Student: The target is the C2 domain of human synaptotagmin-8: QVGELCFSLRYVPSSGRLTVVVLEARGLRPGLAEPYVKVQLMLNQRKWKKRKTATKKGTAAPYFNEAFTFLVPFSQVQNVDLVLAVWDRSLPLRTEPVGKVHLGARASGQPLQHWA

The starting minibinder is: GEKERIERHREQLRKIFRKLGDEDTLEDVVEILKLTGKLVESAIKRGYKVSVVVFYNPKENELLVLIAFDLLD

The predicted pose of the binder on its target:
């Protein structure tokens, strides 16, 4: 069990404003020293824009309550993926997050059902 | 418990979005729901276990979406 991430999304097509609210994570593995959430937008499968929450110390259930707004024109929104990942700032050399979710309108060519 | 936690999140989301000054038209509400559905579909296809709670106040045309993922072991 790698945990649970709770968040909200809102997109306003007329202004192109995409808002990601990172609320909390729960059930993270013990021993995380400095968890934070990285919010990565991908455009056409390439890294595009990134924001990070503040770090929290010594908790497997960090509460962030942070909102991030991105400008994503309506013509591009169907090509945008959102990656939310929990990282530990105390381990800057790690190449993988504690856990992540990758969301997007484009169906991946990878059948995820076989991995569940 | 969990009901109180969800209500606390609803209140925080309402405060955040009102501070941002967004006005929801019916068109905006429809587009938010469509985007949410596409994201949930993508998450299920990728093997994520997902929970979604939607709060809609028709008098204010206010839509709030709470999303949570449990990763599989």
């Amino acid at each position: 069990q790698v945990g649970e991430l709770c968040f909200s999304l809102r997109y306003v097509p007329s202004s192109g404003r995409l808002t990601v609210v990172v609320l909390e994570a729960r059930g993270l593995r013990p021993g995380l020293a400095e968890p934070y959430v990285k919010v990565q937008l991908m455009l056409n499968q390439r890294k595009w824009k990134k924001r990070k929450t503040a770090t929290k110390k010594g908790t497997a259930a960090p509460y962030f309550n942070e909102a991030f707004t991105f400008l994503v024109p309506f013509s591009q929104v169907q090509n945008v993926d959102l990656v939310l990942a929990v990282w530990d700032r105390s381990l800057p050399l790690r190449t993988e997050p504690v856990g992540k979710v990758h969301l997007g309108a484009r169906a991946s060519g990878q059948p995820l059902q076989h991995w569940a | 418990g969990e009901k109180e936690r969800i209500e606390r999140h609803r209140e925080q989301l309402r405060k955040i979005f009102r501070k941002l000054g967004d006005e929801d038209t019916l068109e905006d509400v429809v587009e938010i729901l469509k985007l949410t559905g596409k994201l949930v579909e993508s998450a299920i296809k990728r093997g994520y276990k997902v929970s979604v709670v939607v709060f809609y106040n028709p008098k204010e045309n206010e839509l709030l979406v709470l999303i949570a993922f449990d990763l599989l072991d």

Tutor: Every structure and binding outcome here comes from prediction rather than measurement.

Student: Does the binder bind the target better with p.Asp22Phe?

Tutor: No, predicted binding is about the same. In a binder loop, Asp22 forms a salt bridge with target Arg17. Phenylalanine gives that up but lies against target Arg10, Val12 and Arg17, perhaps an even trade. The parent sequence stays.

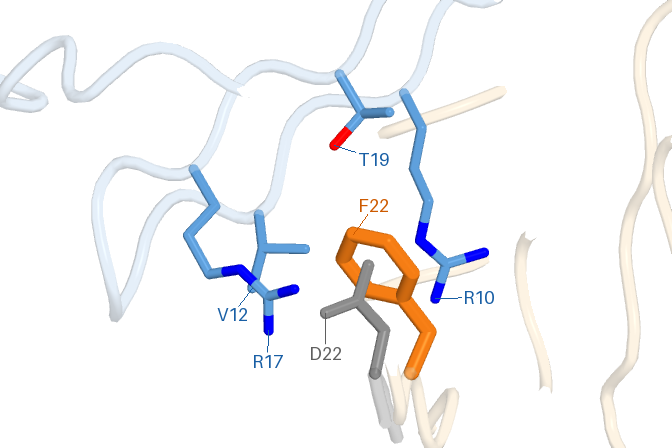
Binder p.Asp22Phe, old side chain gray and new orange, with target Arg10, Val12 and Arg17 in blue. The close-ups each come from a single predicted structure, whose polar contacts are dashed; the text counts only contacts that most of the models share.

Student: Summarise the binding consequence of p.Arg5Val.

Tutor: Reduced binding is predicted, so it is dropped. Arg5, in the binder's first helix, pairs with target Glu24 and rests against target Arg26 despite their like charges. Short, neutral valine only grazes Glu24, so the lost salt bridge is a likely cause.

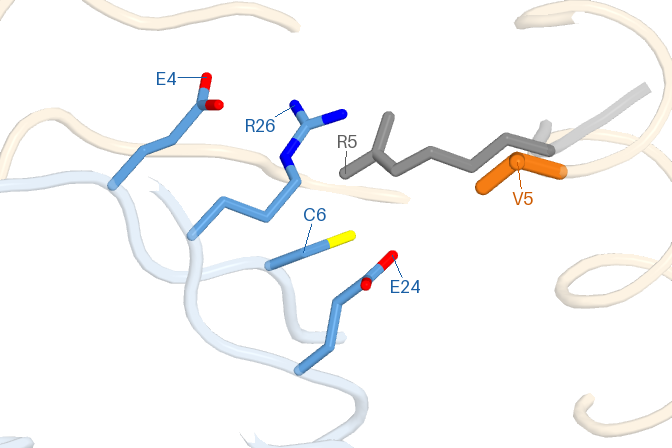
Binder p.Arg5Val with target Glu4, Glu24 and Arg26.

Student: Does p.Val65Ala make the association less stable?

Tutor: No, modelled stability is about the same, and the parent sequence stands. This position in the binder's second strand hydrogen-bonds to target Ser8 through its backbone, which alanine does too.

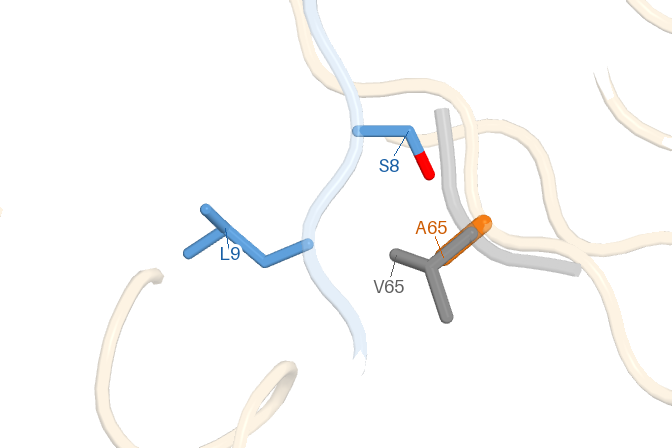
Binder p.Val65Ala beside target Ser8 and Leu9.

Student: Imagine the parent sequence with p.Asp28Tyr and p.Gly47Met. How would its affinity compare?

Tutor: Predicted affinity is far lower, and neither is kept. Asp28, in the binder's second helix, brushes target Val12, Pro13 and Ser14, while binder loop residue Gly47 skims target Leu112. The variant cannot be placed reliably, and either larger side chain could be responsible.

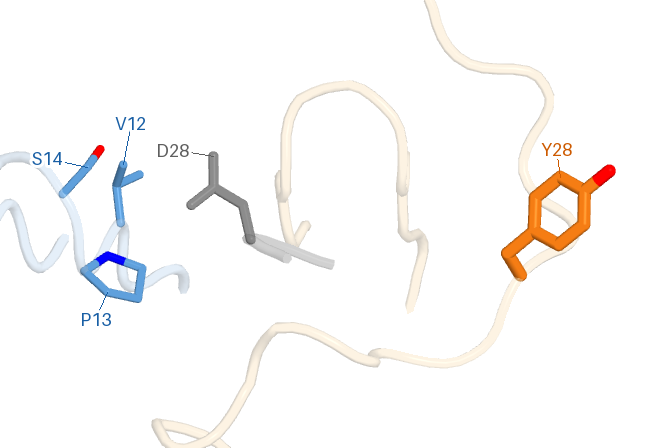
Binder p.Asp28Tyr, laid onto the parent's pose, with target Val12, Pro13 and Ser14.

Student: Would p.Leu71Asp help or hurt the interaction?

Tutor: It is predicted to hurt badly, so leucine stays. In the binder's second strand, Leu71 pairs backbones with target Gly3 and sits against target Gly99. With aspartate, no dependable binding arrangement emerges, possibly because a charge is costly where a hydrophobic side chain fits.

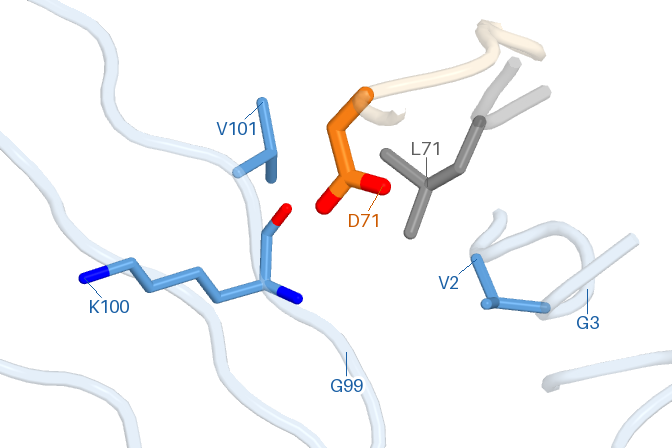
Binder p.Leu71Asp, overlaid on the parent's pose, with target Gly3 and Gly99.

Student: Does the binder bind better with p.Gly47Ile?

Tutor: No, predicted binding is worse, and glycine stays. The binder loop's faint touch on target Leu112 gives way to no consistent contact. That hardly explains the drop, though the loop may need a backbone shape that glycine adopts more easily.

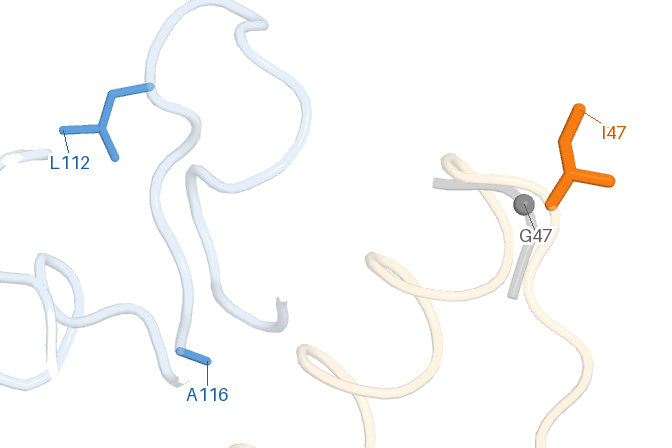
Binder p.Gly47Ile with target Leu112 and Ala116.

Student: Summarise the consequence of p.Gln12Leu with p.Arg46Lys.

Tutor: Greatly reduced binding is predicted, and both are discarded. In the binder's helices, Gln12 hydrogen-bonds to target Asn65, and Arg46 bonds to and leans on target His102. Leucine's side chain cannot hydrogen-bond, and lysine lacks arginine's flat head, but the variant has no trustworthy pose and the two effects cannot be separated.

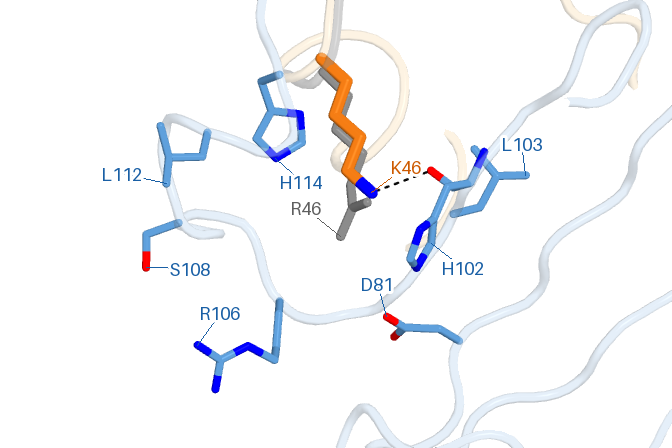
Binder p.Arg46Lys with target Asp81 and His102.

Student: Does p.Leu13Trp make the association less stable?

Tutor: Yes, far less stable in the prediction, so it is rejected. Leu13, on the binder's first helix, nestles among target strand residues Ser8, Val21 and Leu23. Tryptophan yields no convincing complex, and its double ring is probably too large for that space.

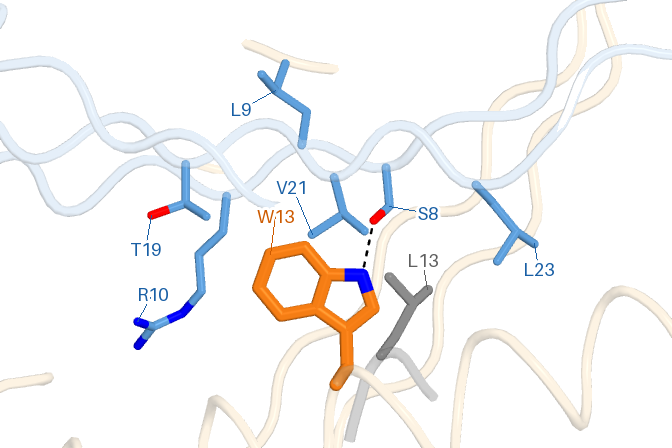
Binder p.Leu13Trp with target Ser8, Val21 and Leu23.

Student: Imagine a version differing only by p.Leu13Ala and p.Phe69Tyr. How would its affinity compare?

Tutor: Computed affinity is lower, so the parent sequence holds. Binder Ala13 loses target Val21 and scarcely reaches Ser8 and Leu23. On the binder's second strand, Tyr69 keeps phenylalanine's contacts with target Leu5, Phe7, Val101 and Leu103. Lost packing at position 13 is a plausible cause, but so is a hydroxyl among hydrophobic neighbours.

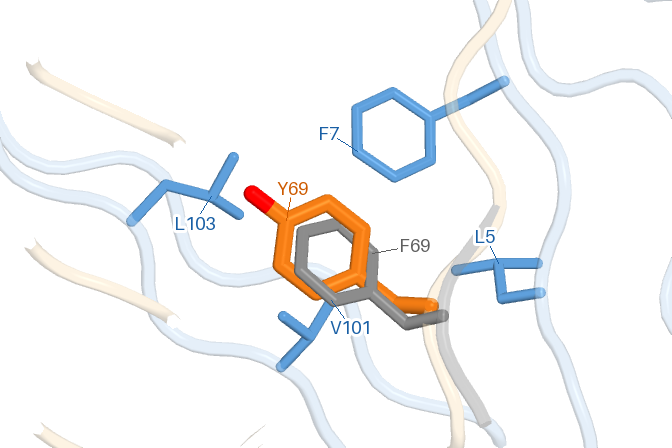
Binder p.Phe69Tyr with target Leu5, Phe7, Val101 and Leu103.

Student: Would p.Leu71Tyr help or hurt?

Tutor: It hurts predicted binding severely and is left behind. The binder's backbone bond to target Gly3 survives, but the packing against target Gly99 disappears. Together with the aspartate result, this suggests the site needs leucine's shape as well as its hydrophobicity.

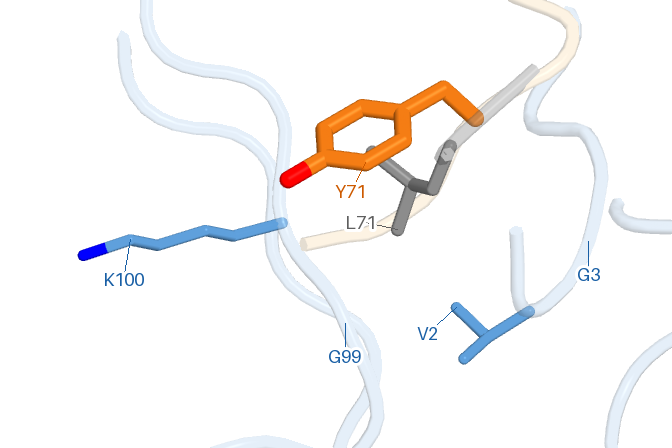
Binder p.Leu71Tyr with target Val2, Gly3, Gly99 and Lys100.

Student: Does the binder bind better with p.Leu39Asn?

Tutor: No, it is modelled as about the same and is not adopted. Leu39, on the binder's second helix, touches target Leu9, Leu103 and Gly104. Polar asparagine retains only Leu103, which suggests that leucine's other contacts add little.

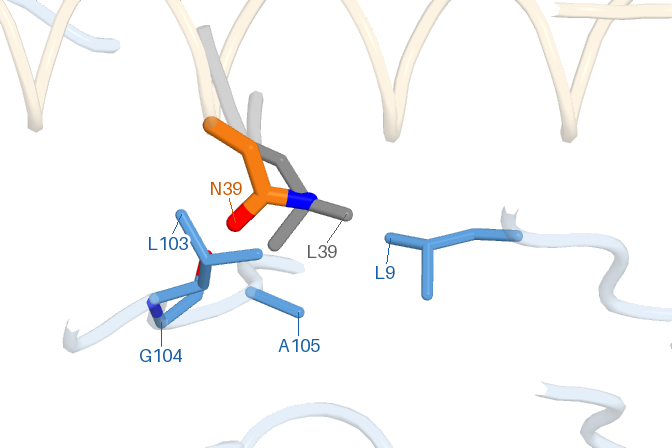
Binder p.Leu39Asn with target Leu9, Leu103 and Gly104.

Student: Summarise the binding consequence of p.Gln12Thr.

Tutor: Enhanced binding is predicted. The binder's first helix exchanges a hydrogen bond to target Asn65 for packing against target Leu23 and Asn65. Compact threonine, with its methyl group, may fit this surface better than flexible glutamine. Elsewhere, binder Leu35 gains contact with target Trp115. Thr12 joins the parent sequence.

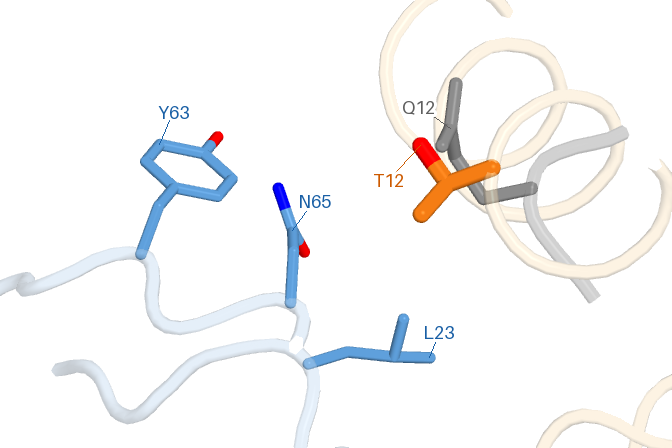
Binder p.Gln12Thr with target Leu23, Tyr63 and Asn65.

Student: Does p.His9Lys make the association less stable?

Tutor: No, computed stability is about the same, so histidine remains. On the binder's first helix, His9 hydrogen-bonds to target Glu24. Lysine makes a salt bridge there instead, keeps target Leu23 and swaps target Tyr63 for Cys6. Either seems an adequate partner for the acid.

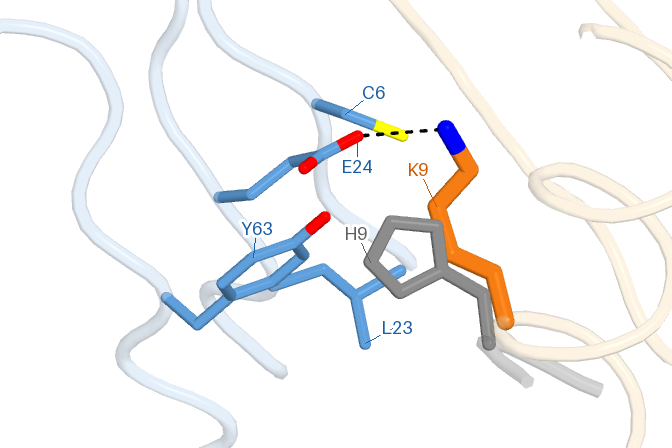
Binder p.His9Lys with target Cys6, Leu23, Glu24 and Tyr63.

Student: Imagine the parent sequence with just p.Leu39Tyr. How would its affinity compare?

Tutor: Higher affinity is predicted. Binder Tyr39 keeps leucine's contacts with target Leu9 and Leu103, adds Leu82 and Gly104, and hydrogen-bonds to the backbone of target Val80. The ring probably fills this hydrophobic patch more completely. Tyr39 is carried forward.

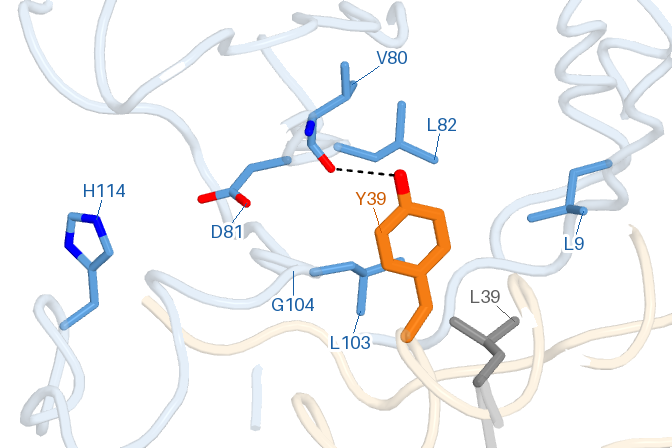
Binder p.Leu39Tyr with target Leu9, Val80, Leu82 and Leu103.

Student: Would p.Ile32Ser together with p.Phe69Ala help or hurt?

Tutor: The pair is predicted to help. On the binder's second helix, Ile32 rests on target Arg10 and Tyr11; serine loses Arg10 but adds a hydrogen bond to the Tyr11 backbone. Binder Ala69 keeps its backbone bond to target Leu5 and its contact with Val101, while giving up Phe7 and Leu103. The new bond may contribute, but this round isolates neither mutation. Both enter the parent sequence.

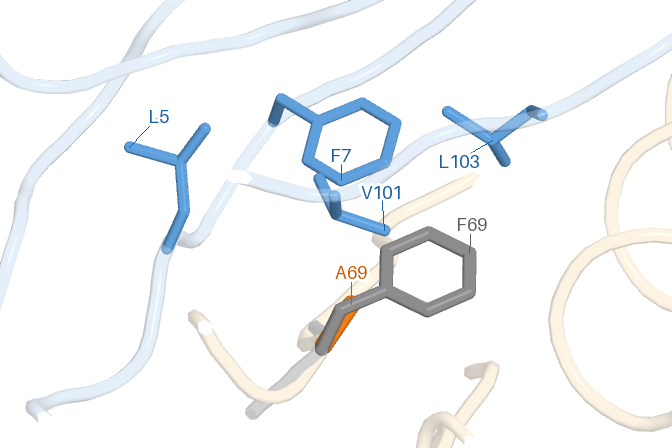
Binder p.Phe69Ala with target Leu5, Phe7, Val101 and Leu103.

Student: Does the binder bind better with p.Leu13Tyr and p.Leu35Gln?

Tutor: No, predicted binding is far worse, and neither is retained. Binder Tyr13 loses target Val21 and Leu23, keeping only Ser8. On the binder's second helix, Gln35 preserves contacts with target Tyr11 and Val77 and adds a hydrogen bond to Gln78. The tryptophan round makes bulk at position 13 the likelier culprit, without clearing glutamine.

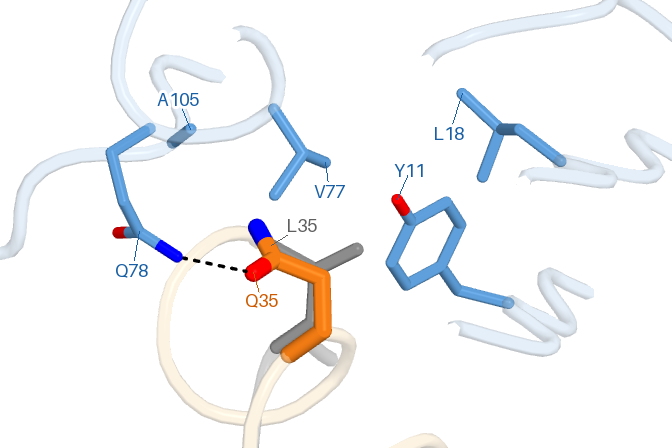
Binder p.Leu35Gln with target Tyr11, Val77 and Gln78.

Student: Summarise the binding consequence of p.Tyr48Phe.

Tutor: Essentially unaltered binding is expected, so tyrosine stays. Either ring in this binder loop lies against target Lys100, Val101 and His102. The hydrogen bond to the His102 backbone goes with the hydroxyl and appears dispensable.

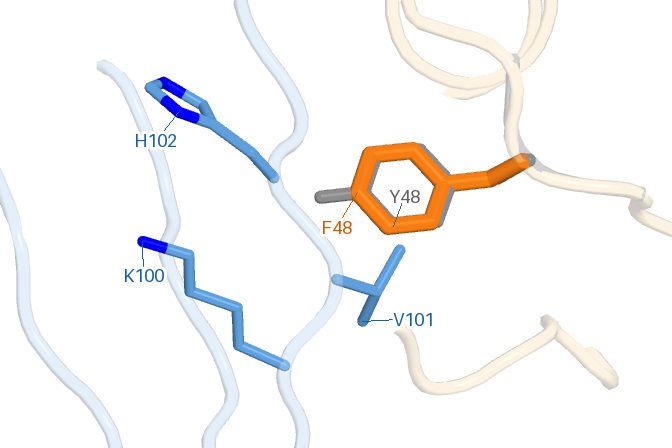
Binder p.Tyr48Phe with target Lys100, Val101 and His102.

Student: Does p.Ala68Tyr make the association less stable?

Tutor: No, predicted stability is similar, and alanine is retained. From the binder's second strand, tyrosine still touches target Glu4 and also reaches Cys6. Losses elsewhere, including binder Leu13 against target Leu23, may offset that gain.

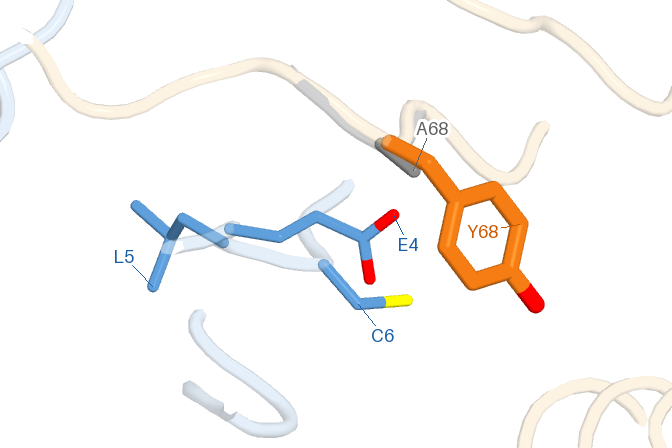
Binder p.Ala68Tyr with target Glu4, Leu5 and Cys6.

Student: Imagine changing only p.Tyr39Phe. How would affinity compare?

Tutor: Modelled affinity is comparable, and the parent sequence is unchanged. Binder Phe39 loses the hydrogen bond to target Val80 but still covers target Leu9, Leu103, Gly104 and Ala105. Since asparagine merely matches leucine here, tyrosine's advantage probably comes from its ring rather than its polarity.

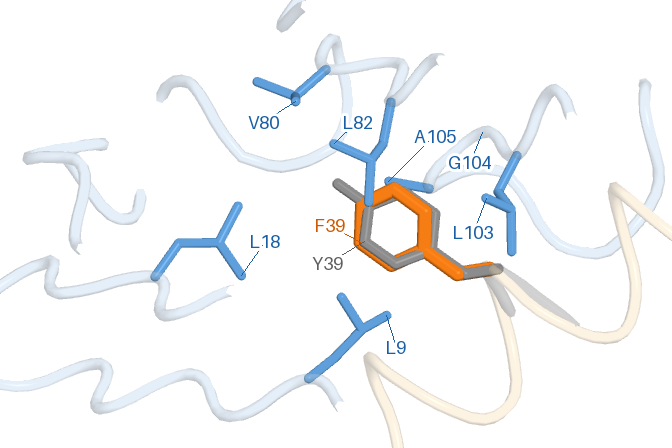
Binder p.Tyr39Phe with target Leu9, Val80, Leu103 and Ala105.

Student: Which design ranks best overall?

Tutor: The one carrying p.Gln12Thr, p.Ile32Ser, p.Leu39Tyr and p.Phe69Ala, which has a confidently modelled interface and is predicted to bind far better than the start: GEKERIERHRETLRKIFRKLGDEDTLEDVVESLKLTGKYVESAIKRGYKVSVVVFYNPKENELLVLIAADLLD

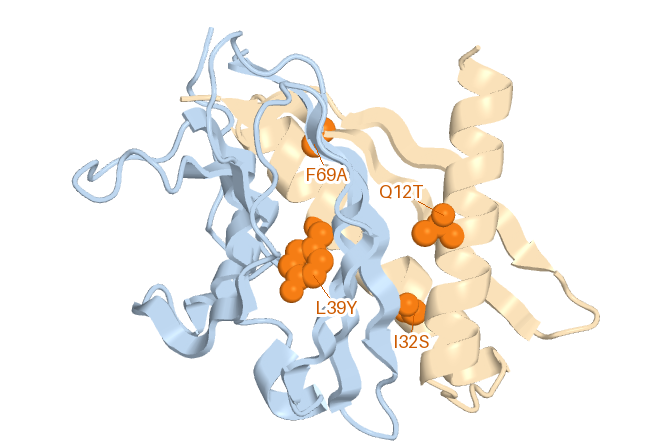
The whole final complex, with the target pale blue, the binder pale orange and side chains that differ from the start as orange spheres.

Student: What does this target want from a binder?

Tutor: The predictions favor a binder strand that hydrogen-bonds through its backbone along target Val2 to Arg10, with two helices packing nearby. On that strand, Leu71 is strongly preferred to aspartate or tyrosine. Alanine suffices at binder positions 65 and 68, and at 69 when accompanied by Ser32.

On the binder's first helix, they favor a medium hydrophobic side chain, Leu13, against target Val21 and Leu23, and compact Thr12 by target Asn65. Target Glu24 is well served by binder Arg5 and by histidine or lysine at position 9. Binder position 39 does best with an aromatic ring over target Leu9 and Leu103, and the hydroxyl is optional both there and at position 48.

They argue against large rings at binder position 13, exchanging Arg5 for valine, and replacing loop residue Gly47 with something bulky.